Designing a minibinder against an IrrE N-terminal-like domain protein

This site asks a binder to cover a patch of aromatic and aliphatic side chains while accommodating the charged residues around it. Burying nonpolar surface is generally favorable, but a polar group that loses its water needs a new partner. The target is an IrrE N-terminal-like domain-containing protein from Williamsia sp. D3. All structures and binding effects here are computed, with no experimental measurements behind them.

Target sequence: MPSQRWHPWRTLRTRYPEVRVITTVRLPKGLHGYREGATIWISSALNQRQRRCALTHELFHYERAAFPITHAEELIVRRLTACQLITIDELAAAFRWRHDSCEQMAEELWVTRDILADRLHFLDPIEVAELEDALGDDWTQGAL

Starting binder, 78 residues: MNKEEEPAEEILEAFRLFLRVRKKLKKKYKDDKKKANEIISDLLKYISKAIEDYFENDNPEPLIEAIKIFREIKKELE

Computed backbone of the complex, before any changes:
Amino acid sequence: MPSQRWHPWRTLRTRYPEVRVITTVRLPKGLHGYREGATIWISSALNQRQRRCALTHELFHYERAAFPITHAEELIVRRLTACQLITIDELAAAFRWRHDSCEQMAEELWVTRDILADRLHFLDPIEVAELEDALGDDWTQGAL
Amino acid sequence: MNKEEEPAEEILEAFRLFLRVRKKLKKKYKDDKKKANEIISDLLKYISKAIEDYFENDNPEPLIEAIKIFREIKKELE
């Protein structure tokens, strides 16, 4: 059995019980989450996979508590979010078994497509080496 | 969502090709790891900039070009 996926609600409940998560219809269209202080608002339009991603993103904003949230800060949070939600081993497994579409790969990883794209974007050379090691020889014969 | 204009799809394809090219380069330059690493580092910077251009400028053309280039390199290494 594969290990249980990391999920932000367990971290919120155990480490950050002061944080309130509110589901709302009042967020602008296209905005998945928003945070002010210890309150995180999540769009009611999100499915569970999107909710996992949005909560994780806002949780990292909460943990870092940067003000103002600059473009550079947003990039840091995006990298932290993608790395938390997708381990190198999970990414390697997704490359080996399912490469039919980006959506299927994101579903297997239980993330949104943009989180998957971020994970790939922010790989550094050490992580690339780790990914190749985790892939092993099998993927080179089956993938085209 | 549509197929070819889906940005994550192009990123995934470019990265799959990069990984294959990386493996072939390591085989070709097995006796010169410094050279292999230099080329691989340059290719990684290239794809990373292409992904950044997509996110910052809503411009998929560098990723499309990267896919073409990586296919050509892969063919040359076969």

The binder's first helix lays Leu12, Phe15 and Leu19 across target Phe95, Met105, Leu120, Leu131 and Trp139, while its Arg22, Lys23 and Lys26 meet target Glu132 and Asp137. The second helix reaches target His71, His121 and Pro125. Each variant edits the running best binder, initially this starting design.

The first variant has valine in place of Ile51, on the second helix, and the predicted effect is positive. Both side chains rest against target His121. With the shorter one, binder Phe15 also reaches His121, Leu12 meets target Leu120, and Leu19 replaces Phe15 against target Phe95, although binder Phe55 leaves target Ala117. Trimming a carbon may let the first helix settle better. Val51 is carried forward.

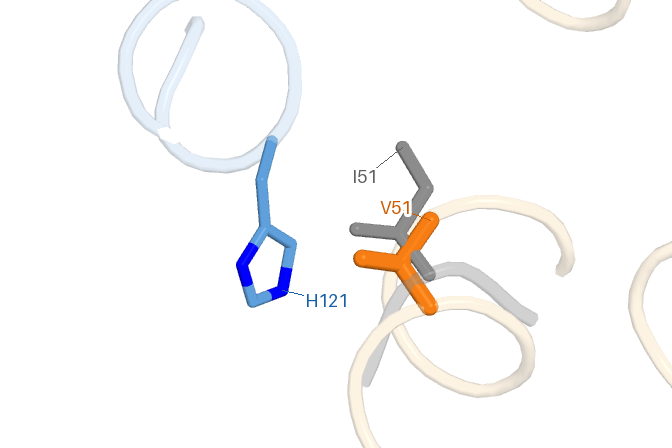
Valine in place of Ile51 beside target His121, with the old side chain gray, the new one orange and target residues blue. Dashes in these pictures mark polar contacts in a single prediction; some don't hold up in repeat predictions, and the text doesn't count them.

With threonine in place of Leu44, also on the second helix, the predicted effect is neutral. Leucine lies against target Pro125, whereas the smaller, more polar threonine finds no lasting partner. New contacts from binder Arg22 and Lys23 to target Glu132 may compensate. Leu44 stays.

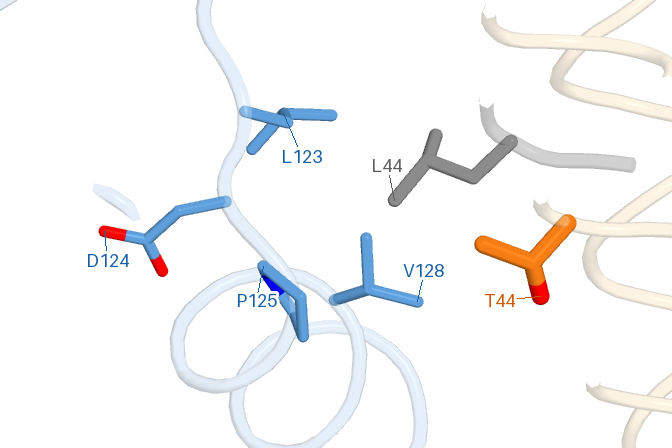
Threonine in place of Leu44, with target Leu123, Asp124, Pro125 and Val128.

Lysine in place of Glu6 leaves the prediction about the same. This loop glutamate only grazes target Arg113, and lysine makes no sustained contact, so the charge reversal apparently has little to act on in this pose.

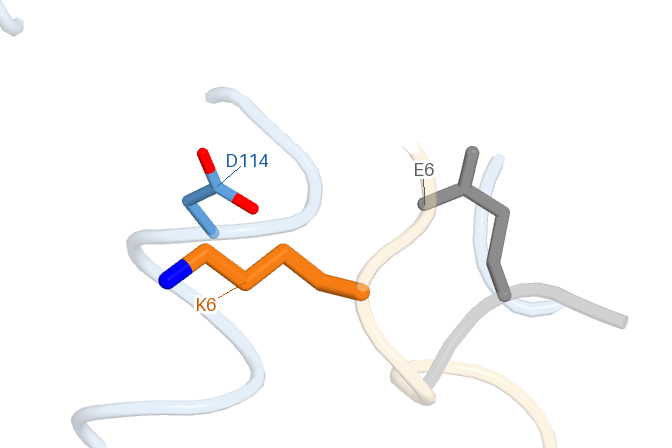
Lysine in place of Glu6, shown with target Asp114.

Next comes lysine in place of Glu9, and the predicted effect is strongly negative. From the first helix, glutamate sits against target Ser101 and Cys102 and hydrogen bonds to the Cys102 backbone. Lysine hardly reaches Cys102, and the binder shifts. The likely cause is that an ammonium group cannot accept a backbone hydrogen bond as a carboxylate can. Glu9 stays.

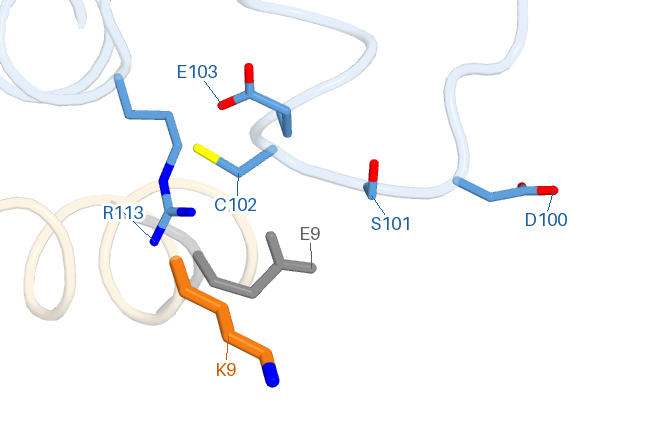
Lysine in place of Glu9, with target Ser101, Cys102 and Arg113.

Combining lysine in place of Glu6 with tryptophan in place of Phe18 has a strongly negative predicted effect. In a shifted pose, Lys6 pairs with target Asp118 but approaches the like charge of target Arg78. The larger ring at first-helix position 18 moves from target Val128 to Glu132, and binder Leu19 loses target Leu131. Since Lys6 alone is neutral, suspicion falls on the tryptophan or on the combination.

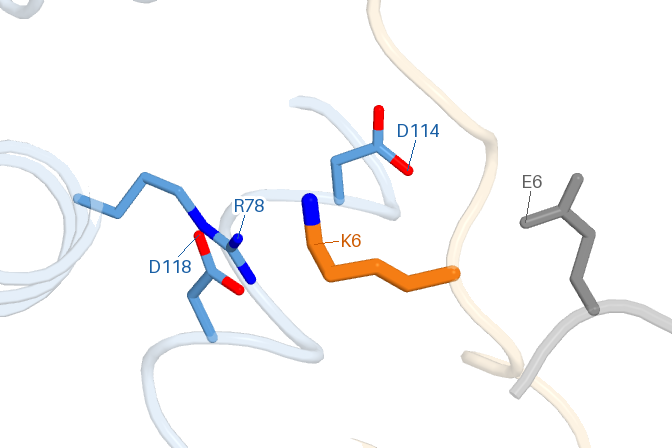
Lysine in place of Glu6, with target Arg78, Asp114 and Asp118.

For tyrosine in place of Glu6 together with isoleucine in place of Arg16, the predicted effect is neutral. Tyr6 hydrogen bonds to target Arg78 and Asp118. On the first helix, Ile16 nestles among target Phe95, His99, Trp139 and Leu144 but cannot keep arginine's hydrogen bond to the His99 backbone. Gains and losses may cancel, and neither edit is kept.

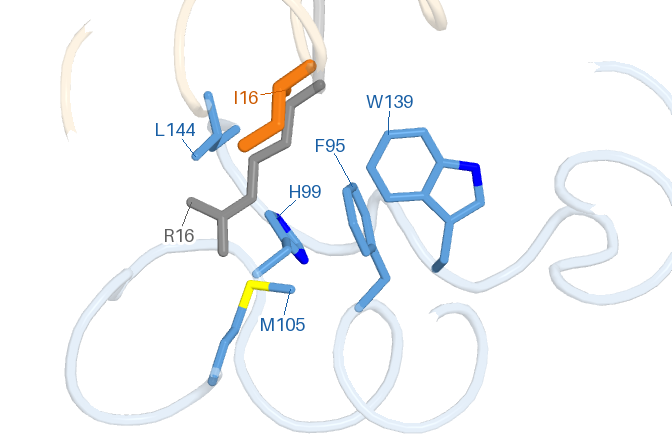
Isoleucine in place of Arg16, with target Phe95, His99, Trp139 and Leu144.

Another pair puts lysine in place of Glu4 and isoleucine in place of Arg20. The predicted effect is positive. Loop position 4 has no stable target contact either way. At first-helix position 20, isoleucine gives up a hydrogen bond to the target Ala143 backbone, stays against Trp139 and adds Thr140. Binder Arg16 now reaches that tryptophan too. A nonpolar side chain plausibly suits the indole's surroundings, but neither edit is tested alone. Both join the running best.

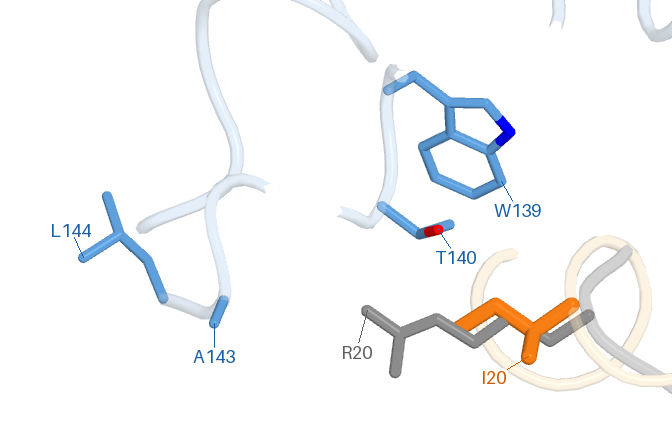
Isoleucine in place of Arg20, with target Trp139, Thr140 and Ala143.

Valine in place of Ala8 has no appreciable predicted effect. Early in the first helix, alanine touches target Arg113, and valine extends this to Cys102 and Ala117. The contacts do not explain why the extra packing brings no benefit.

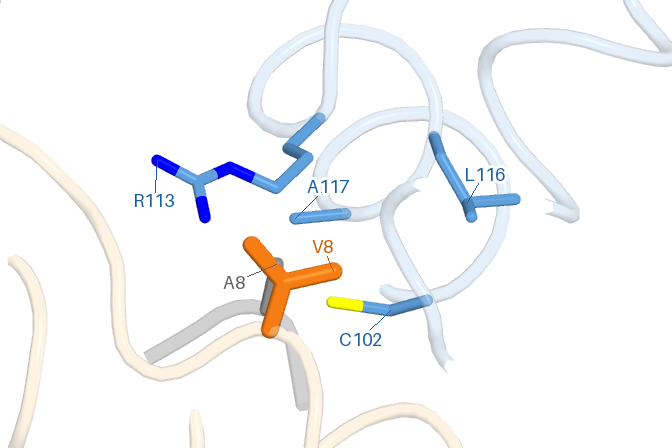
Valine in place of Ala8, with target Cys102, Arg113 and Ala117.

With tyrosine in place of Phe15, the predicted effect is positive. This ring in the middle of the first helix remains against target Leu120, His121 and Leu123, and its new hydroxyl hydrogen bonds to the Leu120 backbone. The gain probably comes from satisfying a backbone polar group without sacrificing aromatic packing. Tyr15 is carried forward.

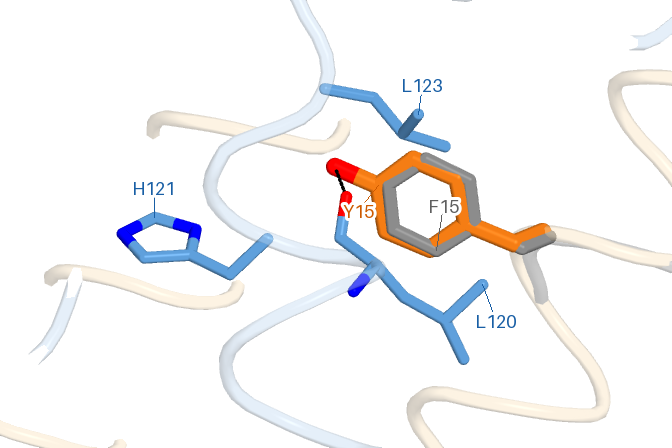
Tyrosine in place of Phe15, with target Leu120, His121 and Leu123.

Farther along that helix, tyrosine in place of Arg22 has a neutral predicted effect. Arginine leans on target Val128 and forms a salt bridge with Glu132. Tyrosine touches both, while binder Lys23 takes over the salt bridge, which may cushion the loss of charge. Arg22 stays.

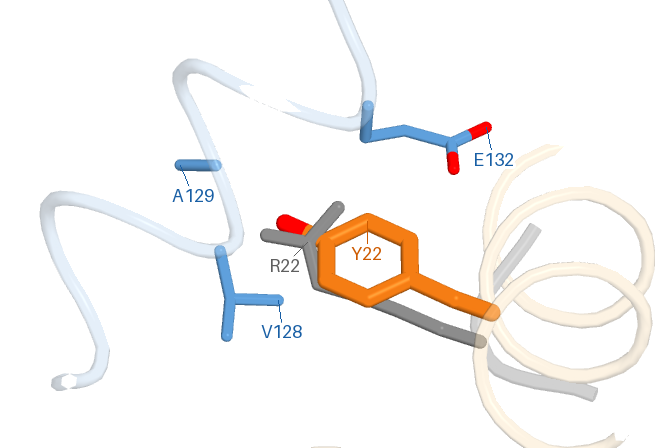
Tyrosine in place of Arg22, with target Val128, Ala129 and Glu132.

Aspartate in place of Glu9 makes little predicted difference. The shorter acid loses its packing against target Cys102 but keeps the backbone hydrogen bond and adds a salt bridge to target Arg113. Set beside the lysine result, this suggests that the carboxylate matters more than chain length.

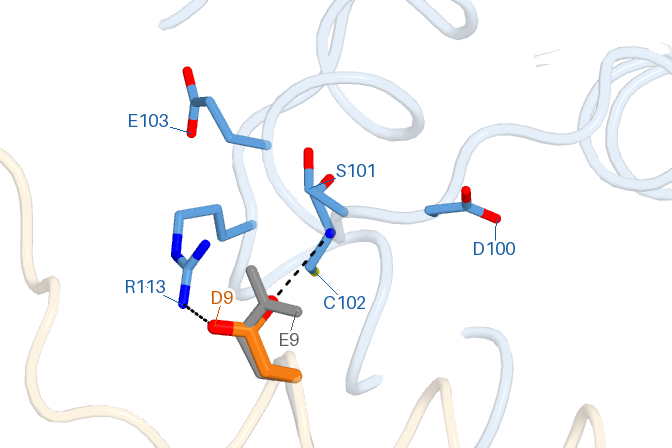
Aspartate in place of Glu9, with target Ser101, Cys102 and Arg113.

Tyrosine in place of Leu19 and lysine in place of Val51 together have a negative predicted effect. The binder adopts a different pose. Tyr19 keeps target Phe95 and Leu131 but trades Trp139 for Leu135, while Lys51 hydrogen bonds to the backbone of target Leu120, His121 and Leu123. Either larger side chain could be displacing the binder, and neither is kept.

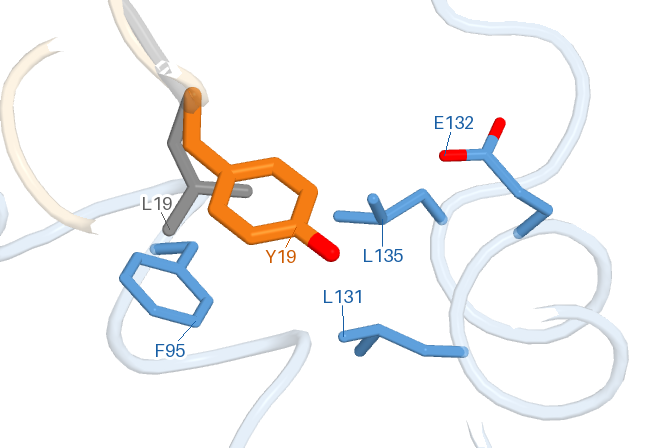
Tyrosine in place of Leu19, with target Phe95, Leu131 and Leu135.

With glutamine in place of Ala8 and tyrosine in place of Arg22, the predicted effect is neutral. Gln8 keeps target Arg113, reaches Ala117 and hydrogen bonds to Asp114. Tyr22 again lies against target Val128 and Glu132, and that glutamate gains a salt bridge from binder Lys23 while losing those from Arg22 and Lys26. These polar exchanges seem to balance.

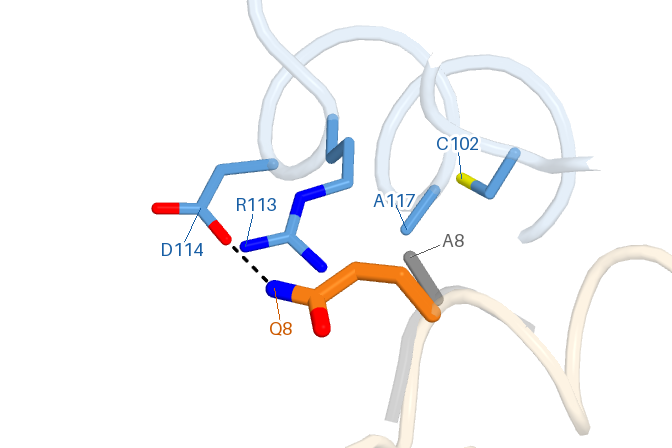
Glutamine in place of Ala8, with target Arg113, Asp114 and Ala117.

A further variant has asparagine in place of Glu6 and phenylalanine in place of Tyr15. Its predicted effect is negative. Asn6 hydrogen bonds to target Asp114, but Phe15 loses both the bond to the target Leu120 backbone and the His121 contact. The earlier single edit at position 15 points to the missing hydroxyl, though asparagine may contribute. Glu6 and Tyr15 remain.

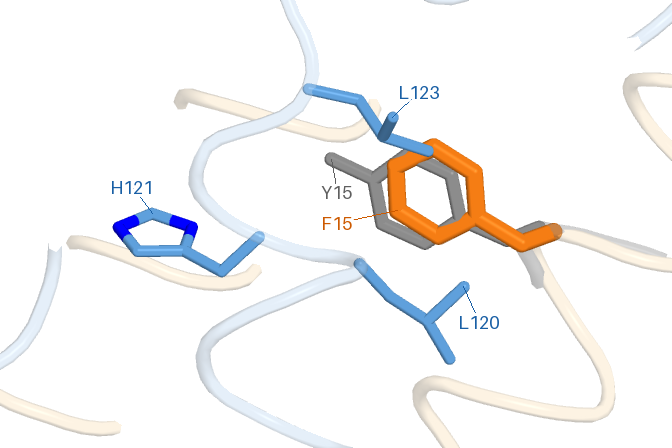
Phenylalanine in place of Tyr15, with target Leu120, His121 and Leu123.

For proline in place of Leu12, the predicted effect is negative. Leucine fits among target Phe95, Cys102, Met105 and Leu120, and proline retains all but Phe95. Binder Arg16 and Glu56 also lose their hydrogen bonds to the target. Lacking a backbone amide hydrogen, proline may distort the first helix as well as filling less space.

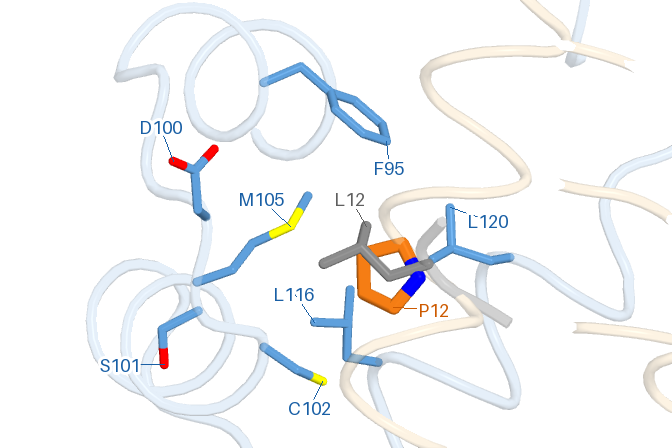
Proline in place of Leu12, with target Phe95, Cys102, Met105 and Leu120.

Asparagine in place of Leu12 has a strongly negative predicted effect. Of leucine's target partners only Phe95 remains, the pose moves, and binder Glu9 loses its hold on target Cys102. A polar amide appears poorly suited to this largely hydrophobic spot. Leu12 stays.

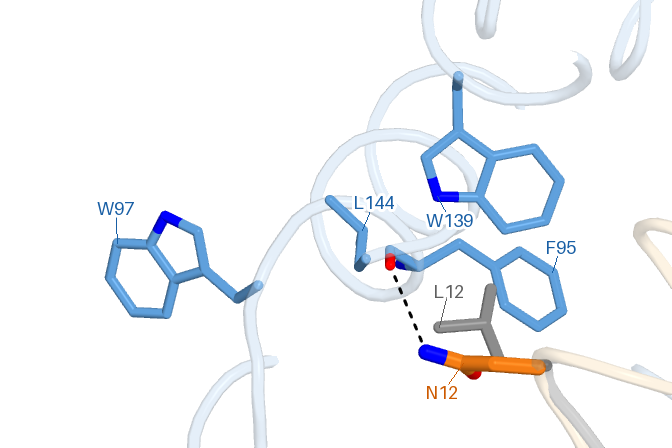
Asparagine in place of Leu12, with target Phe95, Trp97 and Trp139.

With phenylalanine in place of Arg22, the prediction is essentially unchanged. The ring covers target Val128, Ala129 and Glu132. Arginine's salt bridge disappears, but binder Lys23 and Lys26 form new ones with target Glu132 and Asp133 respectively, perhaps making up the difference.

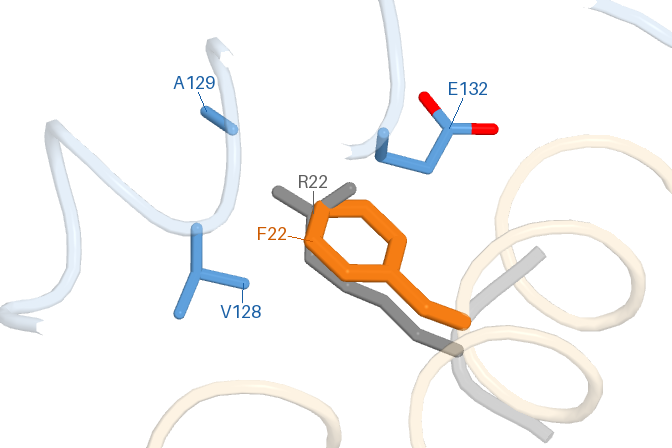
Phenylalanine in place of Arg22, with target Val128, Ala129 and Glu132.

Asparagine in place of Arg22 has a neutral predicted effect. It gives up target Val128 and replaces the Glu132 salt bridge with a hydrogen bond. Neither bulk nor positive charge seems essential at this position.

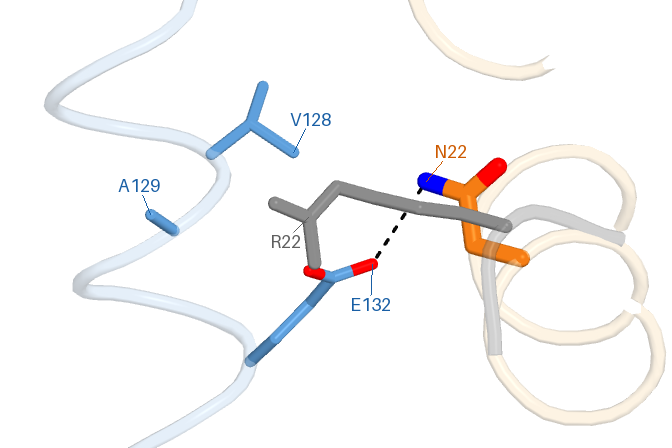
Asparagine in place of Arg22, with target Val128, Ala129 and Glu132.

For arginine in place of Lys26, late in the first helix, the predicted effect is negligible. Both form a salt bridge with target Glu132, and arginine's added packing there appears to count for little. Lys26 stays.

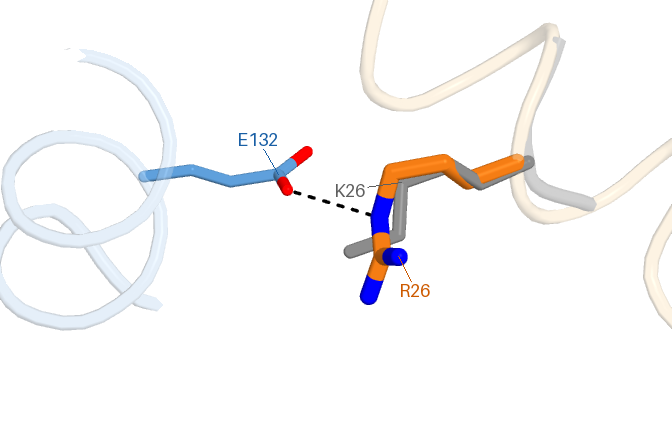
Arginine in place of Lys26, with target Glu132.

The overall best design has lysine in place of Glu4, tyrosine in place of Phe15, isoleucine in place of Arg20 and valine in place of Ile51. Relative to the start, their combined predicted effect is strongly positive, and the interface is modelled with confidence.

Final binder: MNKKEEPAEEILEAYRLFLIVRKKLKKKYKDDKKKANEIISDLLKYISKAVEDYFENDNPEPLIEAIKIFREIKKELE

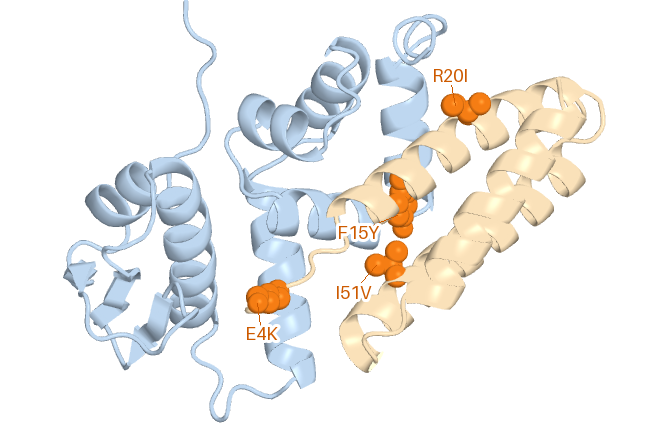
The final complex, with the target pale blue, the binder pale orange and side chains that differ from the start as orange spheres.

Against this target, the predictions favor a helix that covers the hydrophobic patch and hydrogen bonds to the backbone around it. That means leucine at binder position 12, an acid at 9 for the target Cys102 backbone, and tyrosine at 15 for the target Leu120 backbone. Compact valine is preferred at 51, opposite target His121. Binder Leu19 and Ile20 cover target Trp139, although the evidence for each comes only from paired edits. Position 22 accepts varied chemistry, and positions 6, 8, 26 and 44 tolerate the single edits tried without improving.

The predictions argue against lysine at 9, against proline or asparagine at 12 and, less certainly, against larger side chains at 18, 19 and 51. Every variant that moves the binder out of its pose fares worse, even when it gains hydrogen bonds, so the favored edits refine the fit while preserving the first helix's main contacts.